# Reworking a nanobody against a cupin domain

The target was a cupin type-2 domain-containing protein.

Target sequence: MIGIAEIAPNVSIGRHTHPGPESGYLIEGGFELLIDGEAPRMLKAGDSYKVPPRTVHDAKTGPEGAKVIATYVVEKGQPIASPAK

Starting nanobody: QVQLVESGGGLVQAGGSLKVSCAASGRISSKITLAWFRQAPGKEREFVSGITHNEVRIYADSVKGRFTISRDNTKNTVSLQMDSLKPEDTAVYYCAAVLEGAYYLMLEPDYDYWGQGTQVTVSS

Predicted starting complex, target first:
Amino acid sequence: MIGIAEIAPNVSIGRHTHPGPESGYLIEGGFELLIDGEAPRMLKAGDSYKVPPRTVHDAKTGPEGAKVIATYVVEKGQPIASPAK
Amino acid sequence: QVQLVESGGGLVQAGGSLKVSCAASGRISSKITLAWFRQAPGKEREFVSGITHNEVRIYADSVKGRFTISRDNTKNTVSLQMDSLKPEDTAVYYCAAVLEGAYYLMLEPDYDYWGQGTQVTVSS
Repeated sequence: MIGIAEIAPNVSIGRHTHPGPESGYLIEGGFELLIDGEAPRMLKAGDSYKVPPRTVHDAKTGPEGAKVIATYVVEKGQPIASPAK
Repeated sequence: QVQLVESGGGLVQAGGSLKVSCAASGRISSKITLAWFRQAPGKEREFVSGITHNEVRIYADSVKGRFTISRDNTKNTVSLQMDSLKPEDTAVYYCAAVLEGAYYLMLEPDYDYWGQGTQVTVSS
């Protein structure tokens, strides 16, 4: 499953998990990637990232927002994401 | 309970443009996520585009650069501007919603409420 996300400036997408791994690539702008158990990473256009399965994470955009290509491994009939605390 | 009503479907020539709209009513939350799916004859219903309450916009790769999703929070409406239309865009377009979503929601099971659909036909 491949999606293209356009994220407004200065927003948090919210803490969540995916049942499978996520891979992403920033096309434009930047965000802070917050993966539980890892140090925060500041990403910008040209950077890529991975999130392990069932790992709580969030992303928070800066003043330029972000445009991202993300790929998810999904199971048919299952949600792609779940909220996390 | 949420009701979704689509409008704006129709017949358009290839290369043309069309805008479909969806009005949400009933027990609306401030965190509602709204999306468009479509179903062409003989195919499974597929995600087209979605938008969260905090302006995360998601597009399927197949519509990249051609479709634009927008929402009017004061009216609880979502619109899909479809440009550079192709015959393969011919489908019934469905509005979908989930009341408390702020996630990249691209699959049918992610959505709880559905409209009846509006037909979009692109002739060559």

All structures and binding effects described here were predicted by computer, not measured.

## Trial 1

The first substitutions were V56->I + L107->I + P109->M. Binder V56, in CDR2, lay against target I7. In CDR3, L107 touched target M1, V74 and I80, and P109 touched target G77 and Q78.

In this variant, predicted recognition of the target was poorer. No reliable bound structure emerged to explain why, and the starting design remained the incumbent.

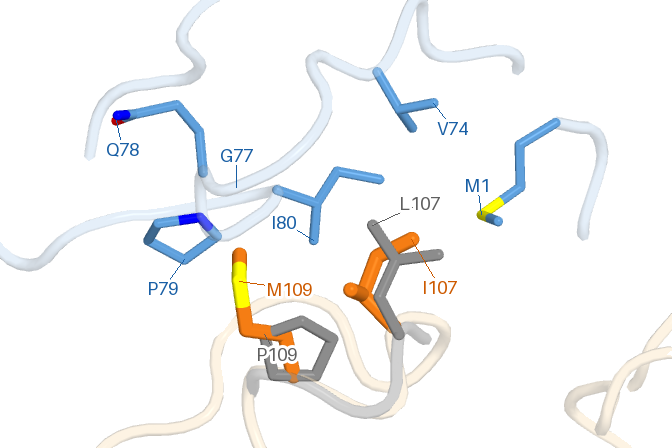
L107->I + P109->M beside target M1, Q78 and I80, with old side chains gray, new ones orange and target residues blue. These views use one predicted model apiece and draw its polar contacts as dashes; some don't hold up in repeat predictions, and the text doesn't count them.

## Trial 2

Next came R57->K + L105->A. In CDR2, R57 shared a backbone hydrogen bond with target E6, while CDR3's L105 grazed target I80 and A81.

The variant was predicted to perform better than the incumbent, and both substitutions were kept. K57 preserved the backbone bond and A105 still grazed target I80. Binder D61, Y104 and M106 gained packing on target I2, H18 and I80, respectively, perhaps because a smaller residue at 105 let the loop settle.

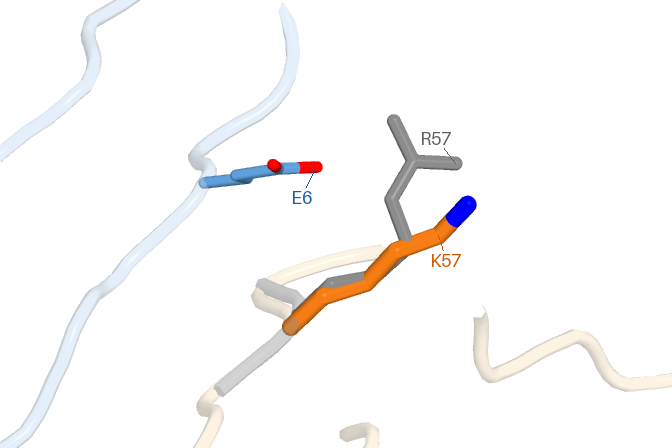
R57->K beside target E6.

## Trial 3

This trial combined E55->L + V56->I + Y104->D. Binder E55 paired backbones with target A8, V56 touched target I7, and CDR3's Y104 rested on target H18 and Y72.

The set appeared to impair modelled binding severely and was dropped. I56 added target V11 and I13, but the nanobody shifted, L55 lost the backbone bond, and D104 lay against target A81. Binder M106 also left target M1, G3 and I80. Removing the aromatic ring may have unseated CDR3 in this setting.

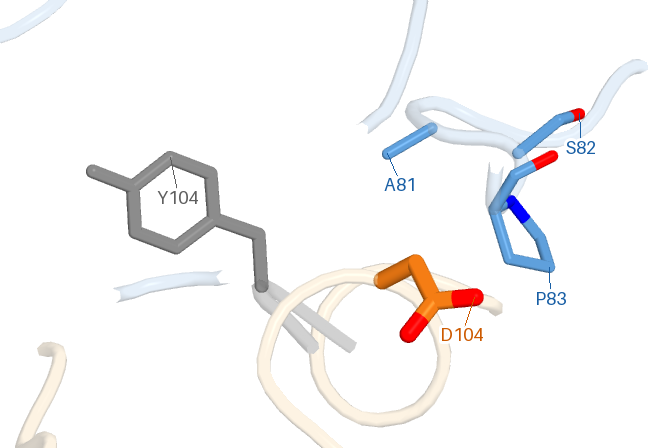
Y104->D near target A81, S82 and P83, with the old binder laid onto the new pose.

## Trial 4

E55->F + V56->M + I58->F enlarged CDR2 side chains. E55 bonded to target A8 through the backbone, V56 touched target I7, and I58 brushed target I4 and A5.

Predicted affinity trailed that of the incumbent. M56 added target I13 and F58 packed against target A5, but the A8 bond vanished, as did binder N54's bond to the target S12 backbone. The added bulk possibly disturbed the alignment of CDR2.

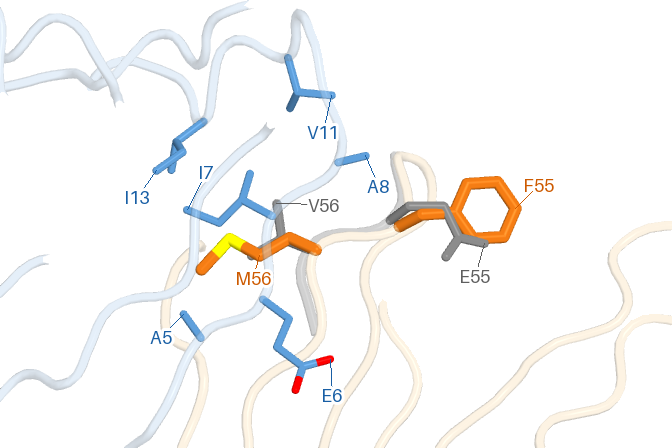
E55->F + V56->M near target I7, A8 and I13.

## Trial 5

Y104->D + L107->S + P109->A all fell in CDR3. Y104 touched target H18 and Y72, L107 touched target M1, V74 and I80, and P109 lay along target G77 to P79.

The computed verdict was a probable improvement, and the variant became the incumbent. D104 hydrogen-bonded to target H16, H18 and Y72, despite the nearby negative charge of target E22. S107 bonded to the target Q78 backbone and touched I80, while A109 retained target Q78 and P79.

Histidine and tyrosine can donate hydrogen bonds to a carboxylate, which likely suited D104. It had missed these partners in trial 3, so its placement seemed to depend on the accompanying substitutions.

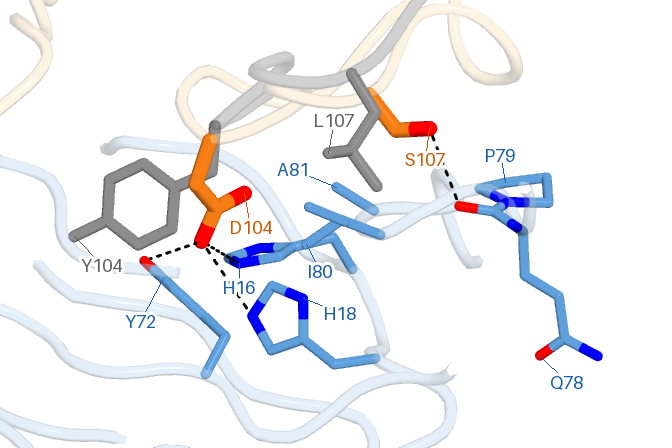
Y104->D + L107->S with target H16, H18, Y72 and Q78.

## Trial 6

I58->K replaced a CDR2 residue that now rested on target G3 and A5.

With lysine, predicted recognition was far poorer. K58 kept those contacts, added target I4 and Y72, and hydrogen-bonded to the latter. The cost of burying a charge against a nonpolar surface probably outweighed these gains.

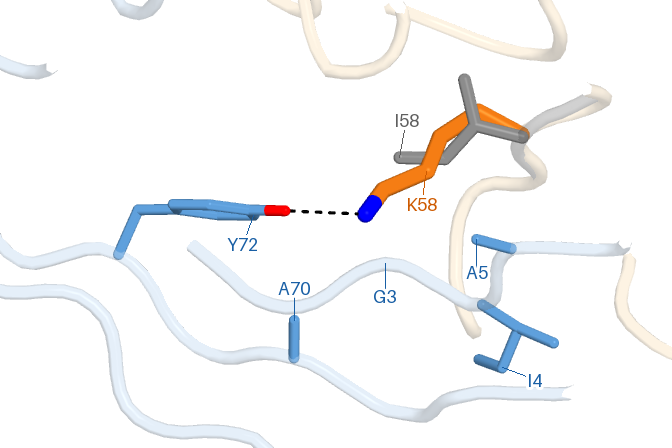
I58->K among target G3, I4, A5 and Y72.

## Trial 7

D110->V altered a CDR3 aspartate that touched target P79 and hydrogen-bonded to the backbone of target I80 and A81.

The variant was predicted to perform far worse than the incumbent. V110 made no lasting contact, and contacts elsewhere were reshuffled. Valine's side chain cannot accept hydrogen bonds, so the loop likely lost an anchor.

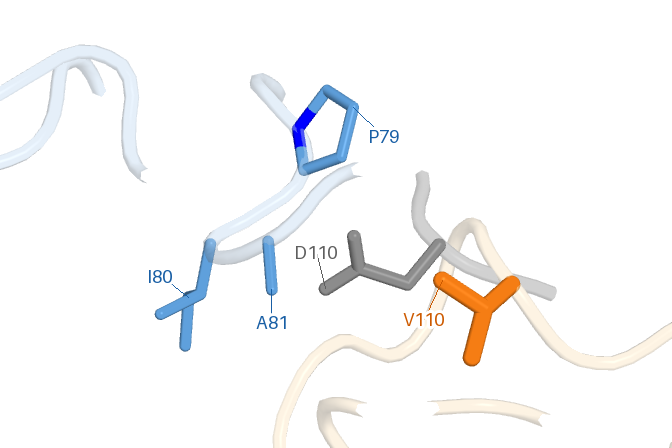
D110->V beside target P79, I80 and A81.

## Trial 8

Y103->M + A109->N followed in CDR3. Y103 touched target A5 and I13, and A109 touched target Q78 and P79.

The pair appeared to impair modelled binding. N109 gained a hydrogen bond to the target G77 backbone, but M103 held only target I13. Losing the ring's reach to A5 may have cost more than the bond returned.

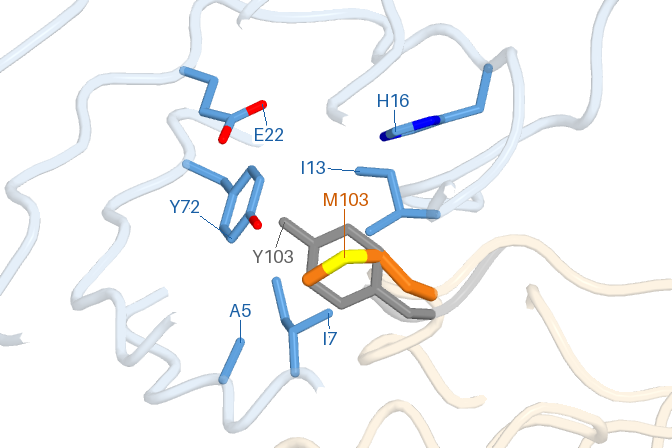
Y103->M near target A5, I13 and H16.

## Trial 9

Y103->L changed only the binder tyrosine that spanned target A5 and I13.

Expected affinity fell below the incumbent's. Like methionine, leucine kept target I13 and lost A5, suggesting that hydrophobicity could not replace tyrosine's size and shape.

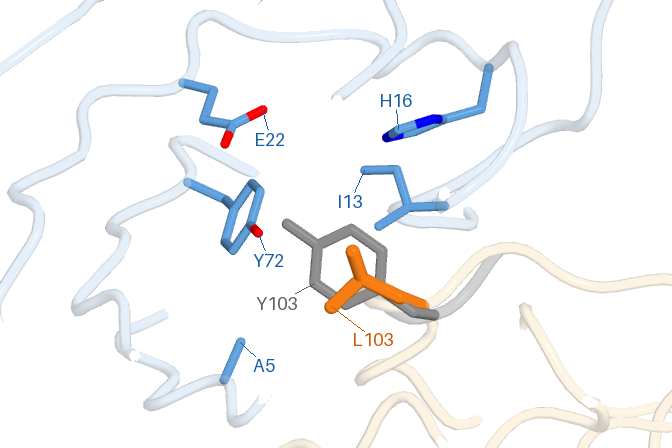
Y103->L near target A5, I13 and Y72.

## Trial 10

I58->L + G101->D + D110->L involved both loops. I58 touched target G3 and A5, G101 skimmed target P83, and D110 bonded to the target backbone at I80 and A81.

The prediction was a probable large impairment, with no dependable bound structure. Losing the D110 bonds was a plausible contributor, given trial 7.

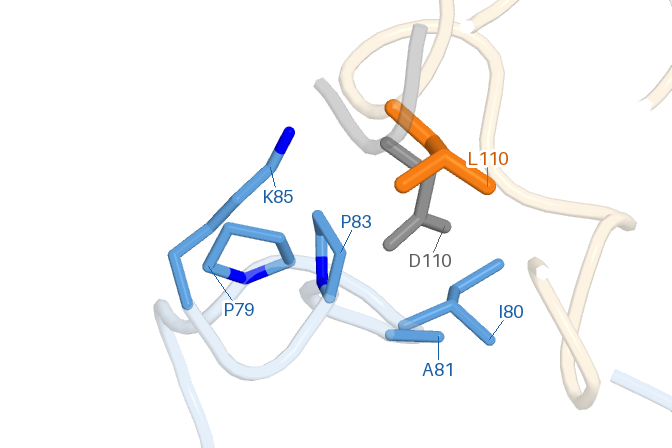
D110->L near target P79, I80 and A81.

## Trial 11

In Y103->E + A109->T + D110->T, the outgoing tyrosine touched target A5 and I13, while the alanine and aspartate together covered target Q78 to A81.

Computed recognition was much poorer, and the nanobody could not be placed with confidence. Both Y103 and D110 had been sensitive when changed alone, so either loss could have mattered.

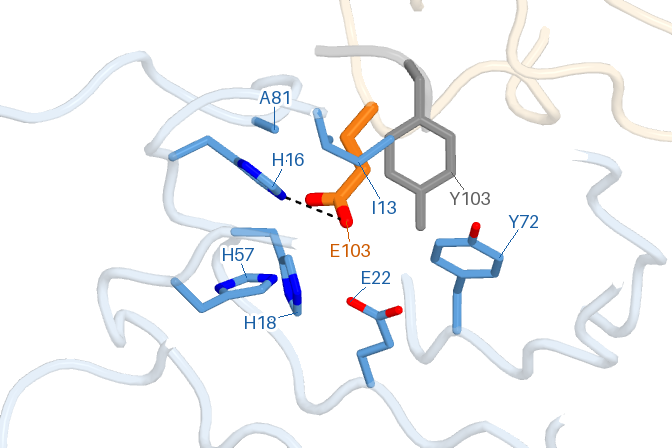
Y103->E near target I13, H16 and E22.

## Trial 12

Y59->L + Y103->F + D110->L came next. In CDR2, Y59 paired backbones with target I4 and leaned on target E6. Y103 touched target A5 and I13, and D110 bonded to target I80 and A81.

The variant was expected to perform far worse than the incumbent, and its binding geometry was uncertain. Because D110 was again removed, the trial said little about phenylalanine at 103.

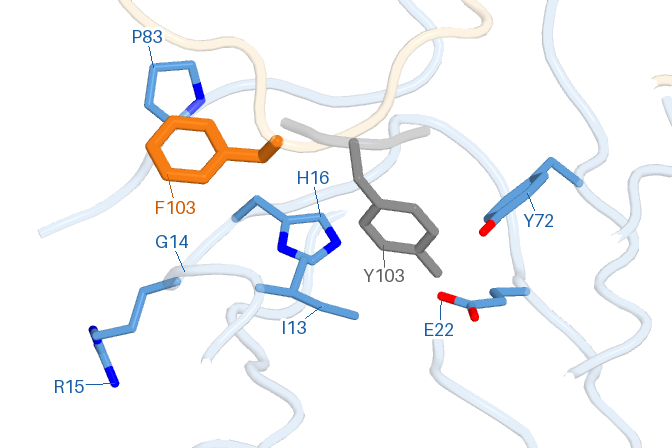
Y103->F near target I13, H16 and Y72.

## Trial 13

E55->L + V56->I + A102->V added hydrophobic bulk. E55 now only grazed target E6, V56 touched target I7 and I13, and CDR3's A102 touched target H16.

The set appeared to improve predicted binding and was carried forward. I56 added target V11, V102 added target A81 and P83, and L55 stayed peripheral. Modestly larger side chains probably filled spare room, though none was tested alone. The same CDR2 pair had been discarded in trial 3, so a losing combination did not rule out its members.

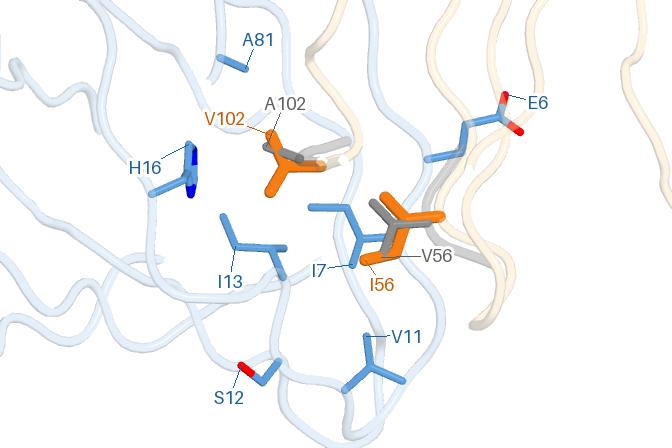
V56->I + A102->V with target I7, V11, I13, H16 and A81.

## Trial 14

This trial introduced I56->A + Y103->R + D104->N. I56 covered target I7, V11 and I13, Y103 touched target A5 and I13, and D104 bonded to target H16, H18 and Y72.

Predicted affinity lagged far behind the incumbent's. Without a trustworthy complex, reduced nonpolar packing and altered hydrogen bonding remained only possible causes.

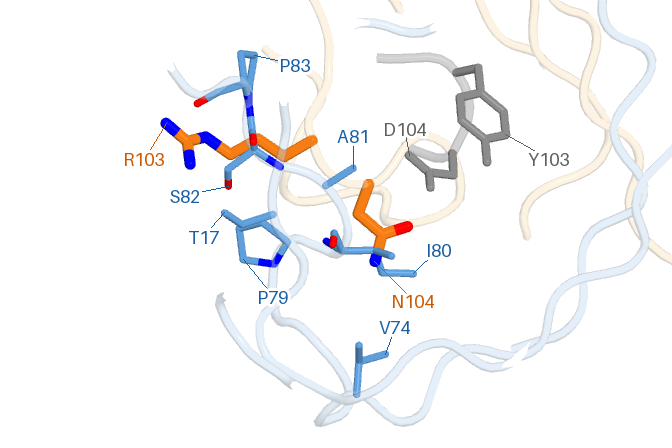
Y103->R + D104->N near target I80, A81 and P83, with the variant laid onto the earlier design's pose.

## Trial 15

In I56->L + Y103->K + S107->N, the original I56 and Y103 shared target I13, while S107 bonded to the target Q78 backbone and touched I80.

The computed result was a probable severe impairment. No convincing placement was found, though a charged lysine may have been ill suited to the nonpolar surface that Y103 had covered.

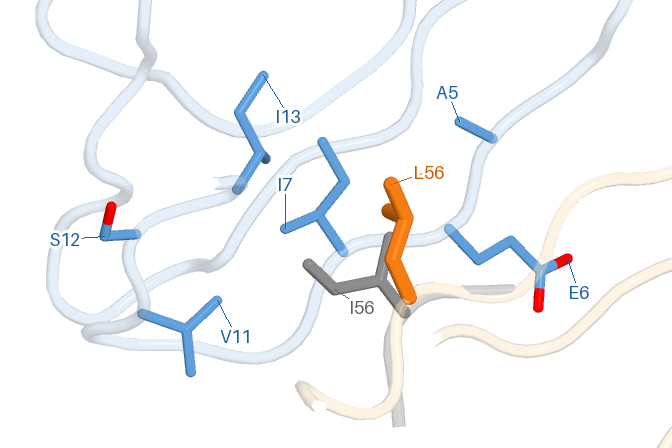
I56->L near target I7, V11 and I13, with the variant laid onto the earlier design's pose.

## Trial 16

T52->S removed a methyl group from a CDR2 residue with no persistent target contact.

Predicted recognition was better, and the variant became the incumbent. S52 made no steady contact either, and binder D104 stopped packing against target H18 while keeping its hydrogen bond. The contacts did not explain the gain.

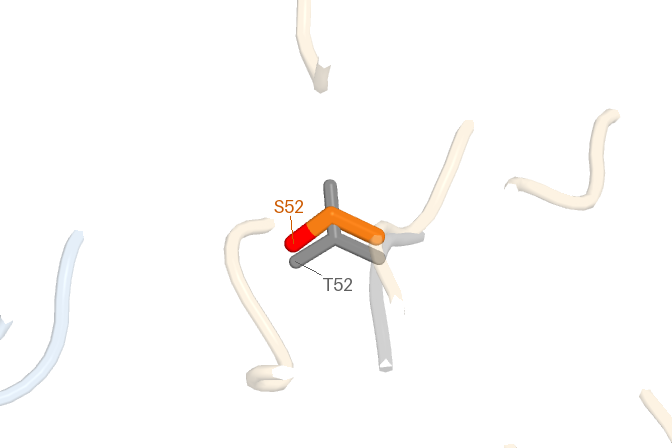
T52->S, with no target residue near enough to draw.

## Trial 17

K57->R + V102->G + M106->Q followed. K57 paired backbones with target E6, V102 touched target H16, A81 and P83, and CDR3's M106 lay on target M1, G3 and Y72.

The variant was predicted to fare much worse than the incumbent. R57 kept the backbone bond, but G102 lost steady contact, Q106 merely brushed the surface, and binder Y103 left target A5. Lost hydrophobic packing in CDR3 was the likeliest cause.

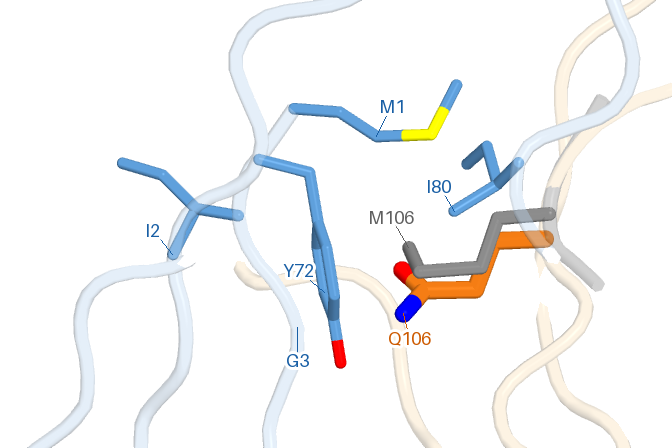
M106->Q near target M1, G3 and Y72.

## Trial 18

The substitutions were I58->V + Y59->L + S107->N. I58 touched target G3 and A5, Y59 met target I4 and E6, and S107 met target Q78 and I80.

Together they appeared to impair computed binding greatly. V58 kept its partners and the bonds to the target backbone survived, but L59 no longer packed against target E6, nor N107 against target I80. Those hydrogen bonds apparently needed the packing around them.

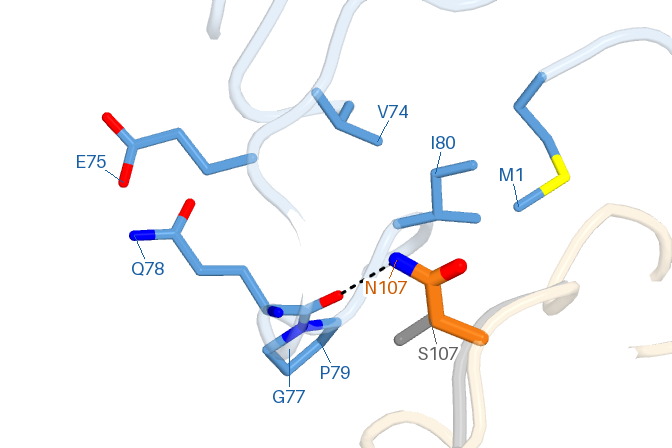
S107->N near target Q78, P79 and I80.

## Trial 19

I56->D + I58->P changed CDR2, where I56 covered target I7, V11 and I13, and I58 covered target G3 and A5.

Expected affinity fell far short of the incumbent's, and no reliable complex emerged. Aspartate probably suited the hydrophobic patch poorly, and proline may have distorted the strand pairing.

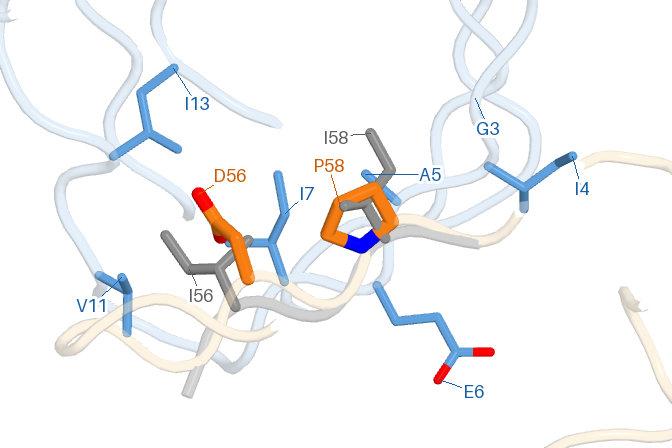
I56->D + I58->P near target G3, A5, I7 and I13, with the variant laid onto the earlier design's pose.

## The resulting design

The incumbent from trial 16 was the best overall and was predicted to bind far better than the start. It carried T52->S + E55->L + V56->I + R57->K + A102->V + Y104->D + L105->A + L107->S + P109->A.

Final nanobody: QVQLVESGGGLVQAGGSLKVSCAASGRISSKITLAWFRQAPGKEREFVSGISHNLIKIYADSVKGRFTISRDNTKNTVSLQMDSLKPEDTAVYYCAAVLEGVYDAMSEADYDYWGQGTQVTVSS

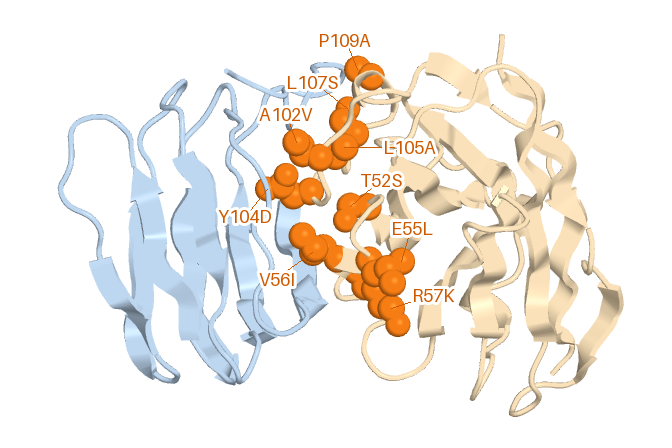
The final complex, with the target pale blue, the binder pale orange and side chains that differ from the start as orange spheres.

## What the predictions favored

In CDR2, the predictions favored a strand whose backbone at 57 and 59 paired with target E6 and I4, with N54 bonding to target S12. Branched hydrophobic side chains supported it: isoleucine at 56 against target I7, V11 and I13, and at 58 against target G3 and A5. Tyrosine at 59 added packing on target E6.

In CDR3, they favored nonpolar packing from valine at 102, tyrosine at 103 and methionine at 106, alongside short polar residues. Aspartate at 104 engaged target H16, H18 and Y72 when accompanied by serine at 107 and alanine at 109. That serine and the aspartate at 110 held the backbone of the target's Q78 to A81 loop.

The clearest things to avoid, each tested alone, were lysine at 58, valine in place of D110, and leucine in place of Y103. Combined substitutions also argued, less directly, against charges at 56 or 103, proline at 58, and giving up the packing at 59, 102 or 106.